Greasy and charged at once: building a binder for a SnoaL-like domain protein

Some binding sites are all grease, and some are all charge. This one, on a SnoaL-like domain-containing protein from Pseudomonadota, is both. Aromatic and aliphatic side chains form a surface that wants to be covered, while acidic and basic groups beside it want partners of opposite charge. A binder has to serve both without burying a charge where it has no partner. Every structure and every change in binding described here is computed; none has been measured.

Target sequence: MALFEKLVKSLESNTADDYLELLHPEYVFVRHQSGEEVAKEAWSATVTGMFNAMAEGKLSWSDTRCLYENDDILVYHNIGTFPDGTKESIIAVHTLRDGKIIRTESGATPLNL

The starting binder is a 66-residue helical miniprotein.

Starting binder sequence: QSKEEKIKALLRIYRKKFERARGEEEFRRIMRQFVQALREAGFSEAEIEDAIESMEMMLEVIAAWQ

Backbone model:
């Protein structure tokens, strides 16, 4: 199963476990504007909160598409809908190592209401 | 205006204020204002707690992508 398909399937679950399994032990999340690296432990806490919000219907994803994938990189798009009713268009770039995600850079653009 | 629309409107207003907050004292002040606005709008304590959780999730998650 391609990593994109595993990632999409993980977002359909009620817990973060399947998503977190896709992360390399040395994973970092890179904030797009500042370049600050968020360590795996801190990012995992954020993601756990996201899955709790998803289970409560406070956060949802739509228009999820793979833009490019090979053994080294996965690029995808989706749209997030948030509790304040705003939507954001998201492009994420995942650097891959040993079939795991070792680095994510992601940008989000608010959509006009 | 439905309860859901009132919650969304307050979340949008206060999210902007939280995003500009400088330091813990200003964050706490804005949180008190947010809670008070919800009380004045007639929301229960359970609904207020839920709104706080929604706000905290948005601030943490959306800020990571900006």
């Amino acid at each position: 199963m391609a990593l994109f398909e595993k990632l999409v399937k993980s977002l359909e679950s009620n817990t973060a476990d399947d998503y977190l399994e896709l992360l390399h032990p040395e994973y970092v999340f890179v904030r797009h504007q500042s370049g600050e690296e968020v360590a795996k432990e801190a990012w995992s806490a954020t993601v756990t909160g996201m899955f709790n919000a998803m289970a409560e219907g406070k956060l949802s994803w739509s228009d999820t598409r793979c833009l490019y994938e090979n053994d080294d990189i996965l690029v995808y798009h989706n749209i997030g809908t948030f509790p304040d009713g705003t939507k954001e268009s998201i492009i994420a770039v995942h650097t891959l190592r040993d079939g795991k995600i070792i680095r994510t850079e992601s940008g989000a653009t608010p959509l006009n209401l | 205006q439905s309860k859901e629309e009132k919650i969304k409107a307050l979340l949008r207003i206060y999210r902007k204020k939280f995003e500009r907050a400088r330091g813990e004292e200003e964050f706490r002040r804005i949180m008190r204002q947010f809670v008070q606005a919800l009380r004045e709008a007639g929301f229960s304590e359970a609904e207020i707690e839920d709104a706080i959780e929604s706000m905290e999730m948005m601030l943490e998650v959306i800020a990571a992508w900006q």

Two of the binder's helices do the work. Helix 1 sends K8, L11, R12 and R15 toward the target's P83, D84, T86 and E88. Helix 3 runs from D50, beside the target's K58, to W65, which sits among F29, W61, F82, I90 and A108. Substitutions are tried on the current lead, and kept only if the predicted binding improves.

Trial 1 is L11F/V61T. In the starting binder, L11 on helix 1 packs against the target's P83 and D84, and V61 on helix 3 against M50. Let's talk about L11F/V61T: it is predicted to hurt binding badly, and the lead stays. The model no longer finds a pose it trusts. Possibly the larger ring crowds helix 1, or the polar threonine suits M50 poorly.

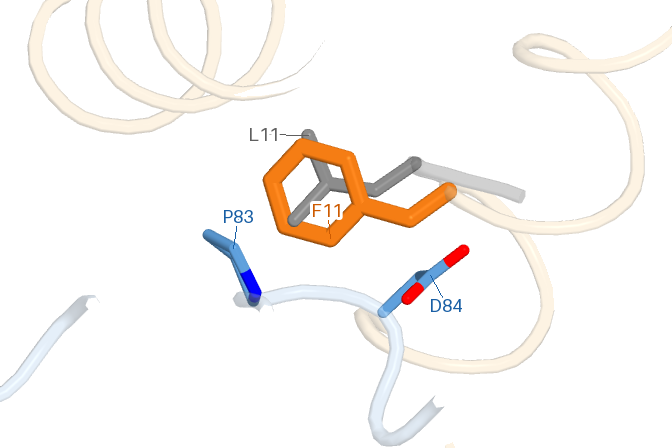
L11F near target residues P83 and D84, with the old side chain in gray, the new one in orange and the target in blue. The close-ups each come from a single predicted structure, whose polar contacts are dashed; only those that persist from model to model count as bonds in the text.

Trial 2 is L11W/S54K/A63M. L11 covers P83 and D84, S54 on helix 3 hydrogen-bonds to the target's K58 and touches P83, and A63 has only slight contact with R31. With L11W/S54K/A63M applied, binding to the target is presumably much reduced, so the lead is unchanged. Again no reliable pose emerges. One plausible problem is S54K, which brings a second positive charge toward K58.

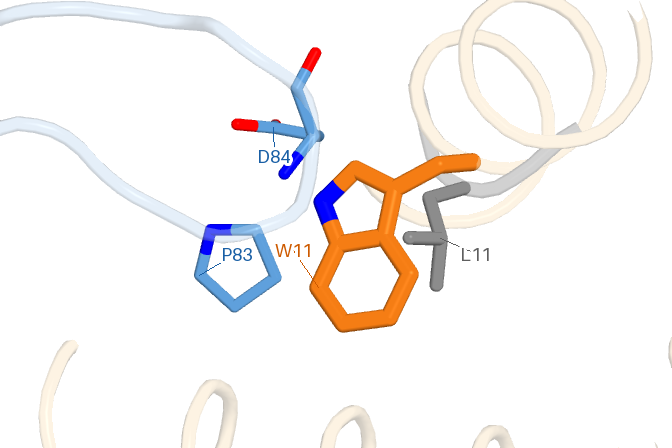
L11W laid onto the earlier design's pose, near target residues P83 and D84.

Trial 3 is M57F/E60V, both on helix 3. M57 packs on the target's A53, L59 and P83, while E60 hydrogen-bonds to T46. Our model suggests that M57F/E60V barely affects recognition of the target, and the lead stays. F57 keeps the old contacts and adds G49 and M50, whereas V60 holds nothing steadily. Perhaps the added aromatic packing offsets the lost polar contact.

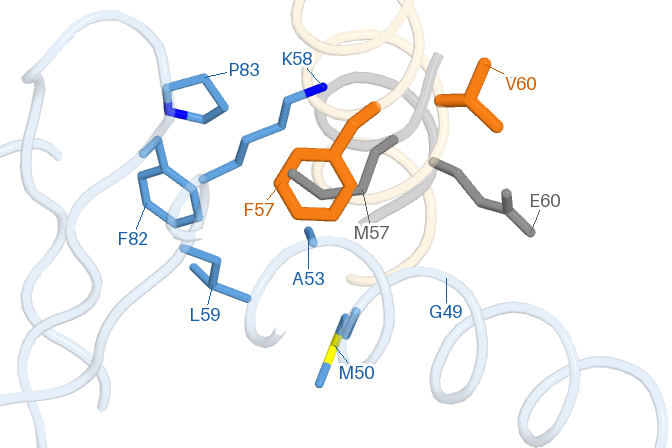
M57F/E60V, with target residues G49, M50, A53, K58, L59, F82 and P83.

Trial 4 is K8D/D50H/W65R. K8 lies on D84 and G85, D50 forms a salt bridge with K58, and W65 fills the greasy area around F29, W61, F82, I90 and A108. Binding to the target after K8D/D50H/W65R: tentatively, much reduced. The lead is kept, as the predicted complex loses its definition. K8D sets acid near acid at D84, and W65R puts a charge among greasy side chains; either could be costly.

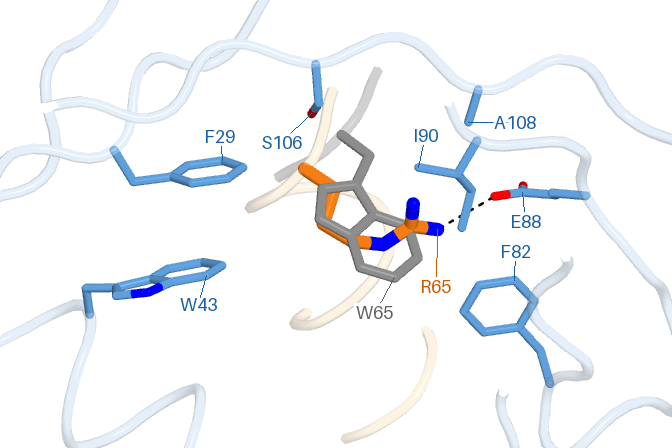
W65R, with target residues F29, W43, F82, E88, I90, S106 and A108.

Trial 5 is R12A/M58H. The side chain of R12 on helix 1 hydrogen-bonds to the backbone of D84 and packs on D84 and T86; M58 on helix 3 covers F82, P83 and D84. Predicted outcome for R12A/M58H: a large loss of affinity, and no new lead. Without a dependable pose, the contacts cannot say which substitution matters more.

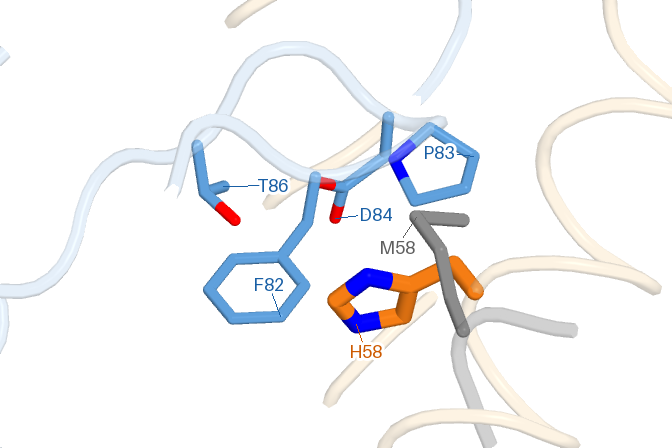
M58H, with target residues F82, P83, D84 and T86.

Trial 6 is R15N/D50Y. R15 on helix 1 makes salt bridges with D84 and E88 and a hydrogen bond to T86, and D50 pairs with K58. Let's talk about R15N/D50Y: it is predicted to hurt binding, and the lead holds. N15 has only a faint contact with D84, and Y50 lies against K58 without a salt bridge. Both swaps remove a charge that had an opposite partner, which probably explains the loss.

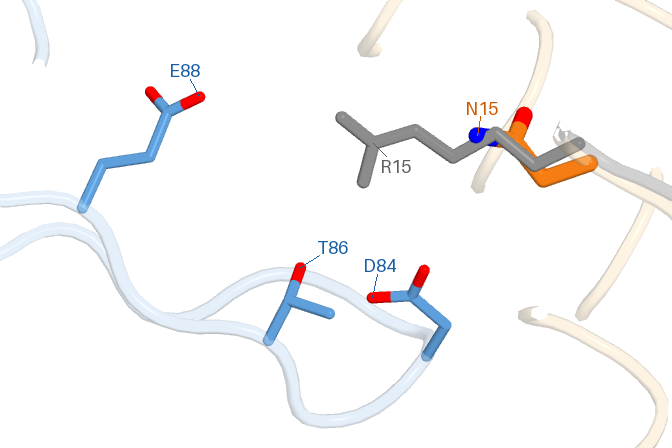
R15N, with target residues D84, T86 and E88.

Trial 7 is K8R/D50A. K8 packs on D84 and G85, and D50 again pairs with K58. With K8R/D50A applied, binding to the target is presumably reduced, leaving the lead in place. R8 still lies on D84 but gives up G85, while A50 hardly meets K58. Since K8R preserves the positive charge, the missing salt bridge at position 50 is the likelier cause, though the two were not separated.

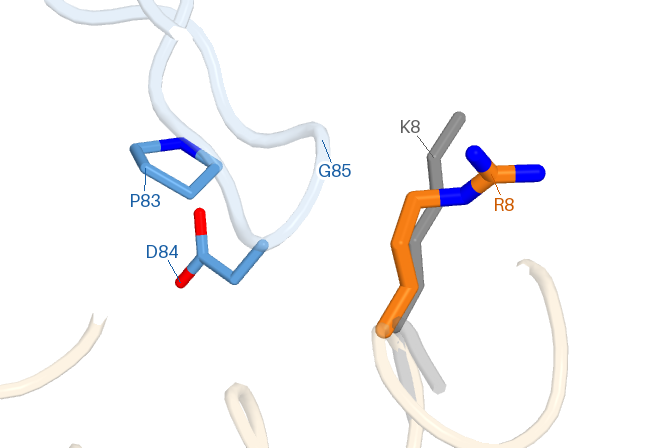
K8R, with target residues P83, D84 and G85.

Trial 8 is A63S/A64L, near the end of helix 3. A63 makes slight contact with R31, and A64 packs on F29. Our model suggests that A63S/A64L enhances recognition of the target, and this design becomes the current lead. S63 now hydrogen-bonds to R31, and L64 covers both F29 and W43. The larger greasy side chain probably suits that aromatic pair, although the serine may contribute too.

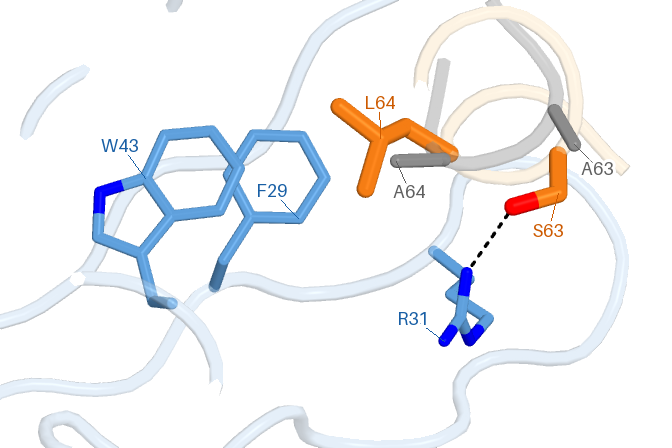
A63S/A64L, with target residues F29, R31 and W43.

Trial 9 is M57F/V61T/Q66L. In the new lead, M57 packs on A53, L59 and P83, V61 on M50 and F82, and the backbone of Q66 bonds to Q33 and S34. Binding to the target after M57F/V61T/Q66L: reduced, tentatively, so the lead stands. F57 again gains G49 and M50, but T61 has only weak contact with M50 and F82. A polar side chain there is a reasonable suspect.

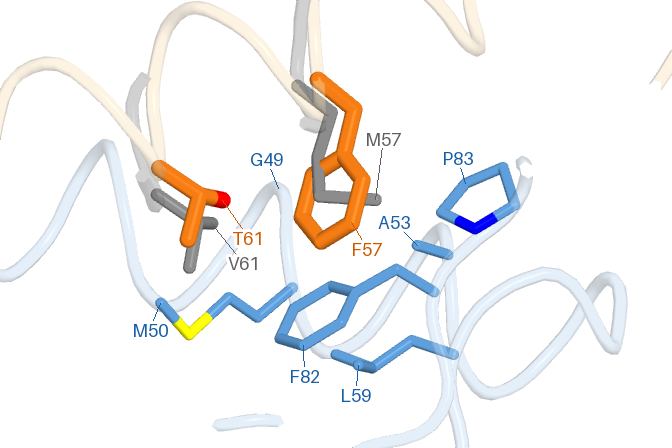
M57F/V61T, with target residues G49, M50, A53, L59, F82 and P83.

Trial 10 is R12V/L64F/Q66R. R12 bonds to the backbone of D84, L64 covers F29 and W43, and Q66 makes backbone bonds to Q33 and S34. Predicted outcome for R12V/L64F/Q66R: roughly no change in affinity, and the lead stays. V12 keeps only packing on D84, F64 spreads to R31, V38 and T46, and R66 forms a salt bridge with E88. These gains may simply offset what R12 gave up.

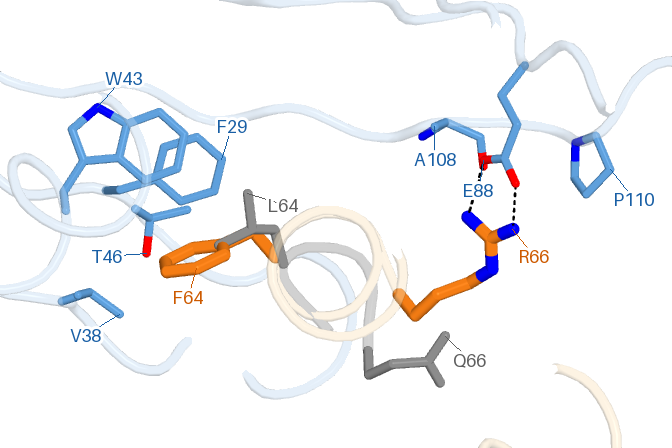
L64F/Q66R, with target residues F29, V38, W43, T46, E88, A108 and P110.

Trial 11 is K8F/R12S, on helix 1. Both old side chains pack on D84, and R12 also bonds to its backbone. Let's talk about K8F/R12S: it is predicted to hurt binding badly, and the lead is untouched. F8 still lies on D84, but S12 scarcely reaches it. Together the swaps strip two positive charges from beside an acid, a likely reason for the drop.

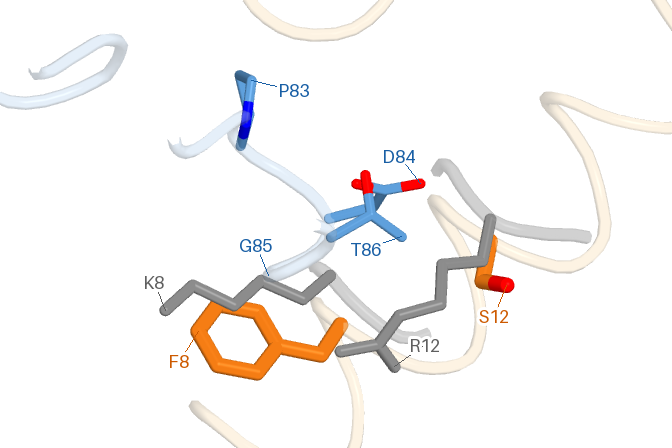
K8F/R12S, with target residues P83, D84, G85 and T86.

Trial 12 is M58E/I62R/L64N, all on helix 3. M58 packs on F82, P83 and D84, I62 has no steady contact, and L64 covers F29 and W43. With M58E/I62R/L64N applied, binding to the target is presumably enhanced, and this becomes the current lead. R62 forms salt bridges with D84 and E88 and a hydrogen bond to T86. N64 keeps its packing and adds a hydrogen bond to R31. E58 sits uncomfortably close to D84, though its side chain bonds to that residue's backbone. The new opposite-charge pairs at R62 are the most plausible source of the gain.

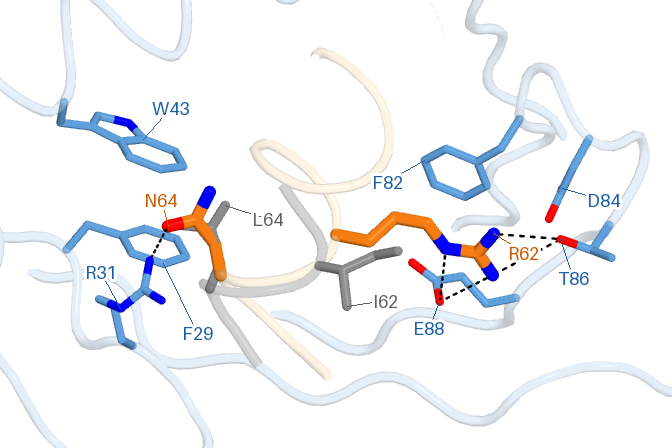
I62R/L64N, with target residues F29, R31, W43, F82, D84, T86 and E88.

Trial 13 is R12E/R62M/Q66H. R12 bonds to the backbone of D84, R62 pairs with D84 and E88, and the backbone of Q66 bonds to Q33. Our model suggests that R12E/R62M/Q66H strongly hinders recognition of the target; the lead remains. No trustworthy pose comes back. Two positive charges vanish from an acidic area and a negative one arrives, which probably weighs heavily.

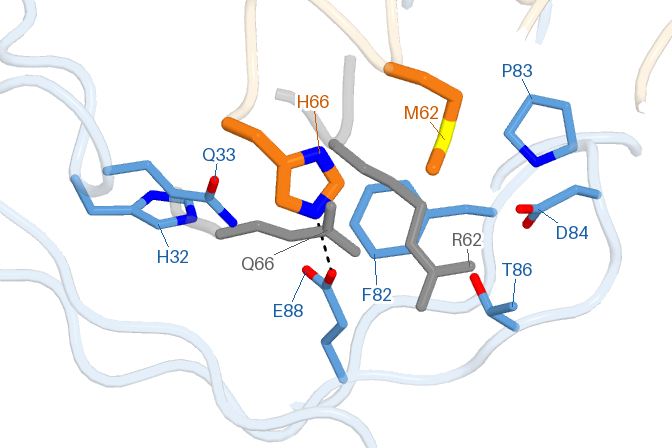
R62M/Q66H, with target residues H32, Q33, F82, P83, D84, T86 and E88.

Trial 14 is L11Y/R15S, on helix 1. L11 packs on P83 and D84, and R15 holds a salt bridge with D84. Binding to the target after L11Y/R15S: much reduced, tentatively, with the lead kept. The model cannot place this version with confidence. Serine has no charge to offer D84, and tyrosine is bulkier than leucine, so either may contribute.

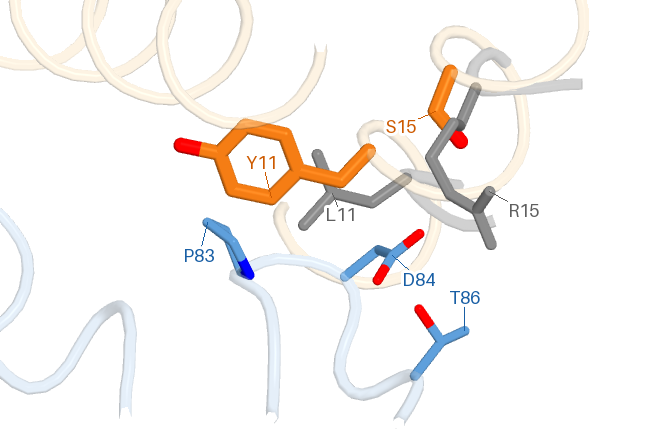
L11Y/R15S, with target residues P83, D84 and T86.

Trial 15 is K8Q/E60W. K8 packs on D84 and G85, and E60 on helix 3 only grazes T46. Predicted outcome for K8Q/E60W: a large loss of affinity, so the lead is retained. W60 does pack on A45 and T46, but M57 loses K58 and P83, and E58 loses F82. Losing the positive charge of K8 beside D84 may also hurt.

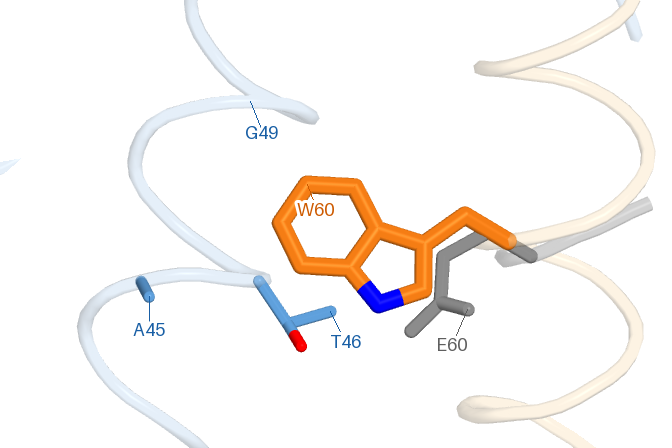
E60W, with target residues A45, T46 and G49.

Trial 16 is R15K/E60Q/R62N. R15 and R62 both form salt bridges with D84, R62 also reaches E88, and E60 only grazes T46. Let's talk about R15K/E60Q/R62N: it is predicted to hurt binding badly, and the lead stays. The complex is no longer modelled with confidence. Lysine keeps its charge at position 15, so the uncharged N62 is the more obvious concern.

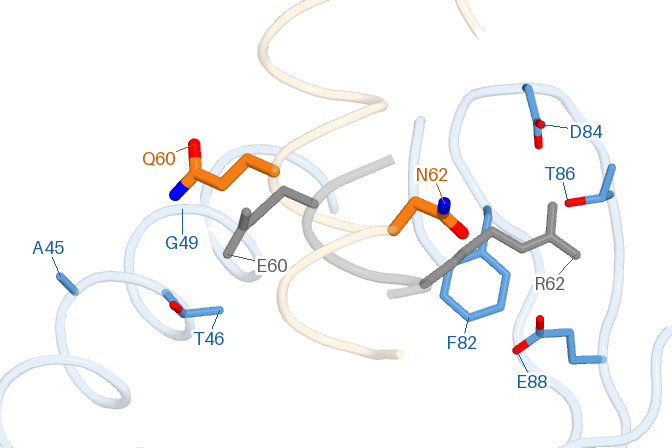
E60Q/R62N, with target residues A45, T46, G49, F82, D84, T86 and E88.

The best design overall is therefore the one from trial 12, which carries M58E, I62R, A63S and A64N relative to the start. Its predicted binding is far better than the starting binder's.

Final binder sequence: QSKEEKIKALLRIYRKKFERARGEEEFRRIMRQFVQALREAGFSEAEIEDAIESMEMELEVRSNWQ

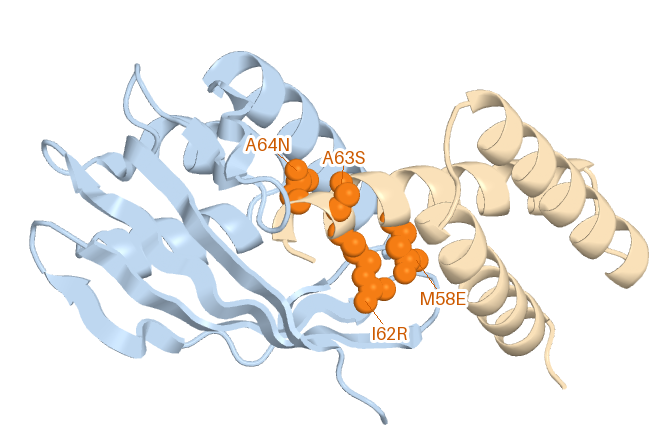
The whole final complex, target in pale blue and binder in pale orange, with the side chains that differ from the start as orange spheres.

What does this target want from a binder? The predictions favor positive charge facing D84 and E88: arginine at 15 and 62, and lysine at 8. R12 fits the same pattern but looks less strict, since valine is tolerated there alongside other changes. They favor an acid at 50 to pair with K58, as all three replacements accompany losses. Leucine suits position 11, where every aromatic tried comes with a large loss, and valine looks safer than threonine at 61. W65 covers the greasy center, and its one replacement, arginine, belongs to a failed combination. At 64, a side chain should cover F29 and W43; asparagine can also bond to R31, where S63 helps as well. Position 57 accepts methionine or phenylalanine. Things to avoid are acids facing D84 without nearby positive charge, and extra bulk at 60 that gains contacts locally while others slip. Most substitutions were tested in company, so these remain leanings, not proofs.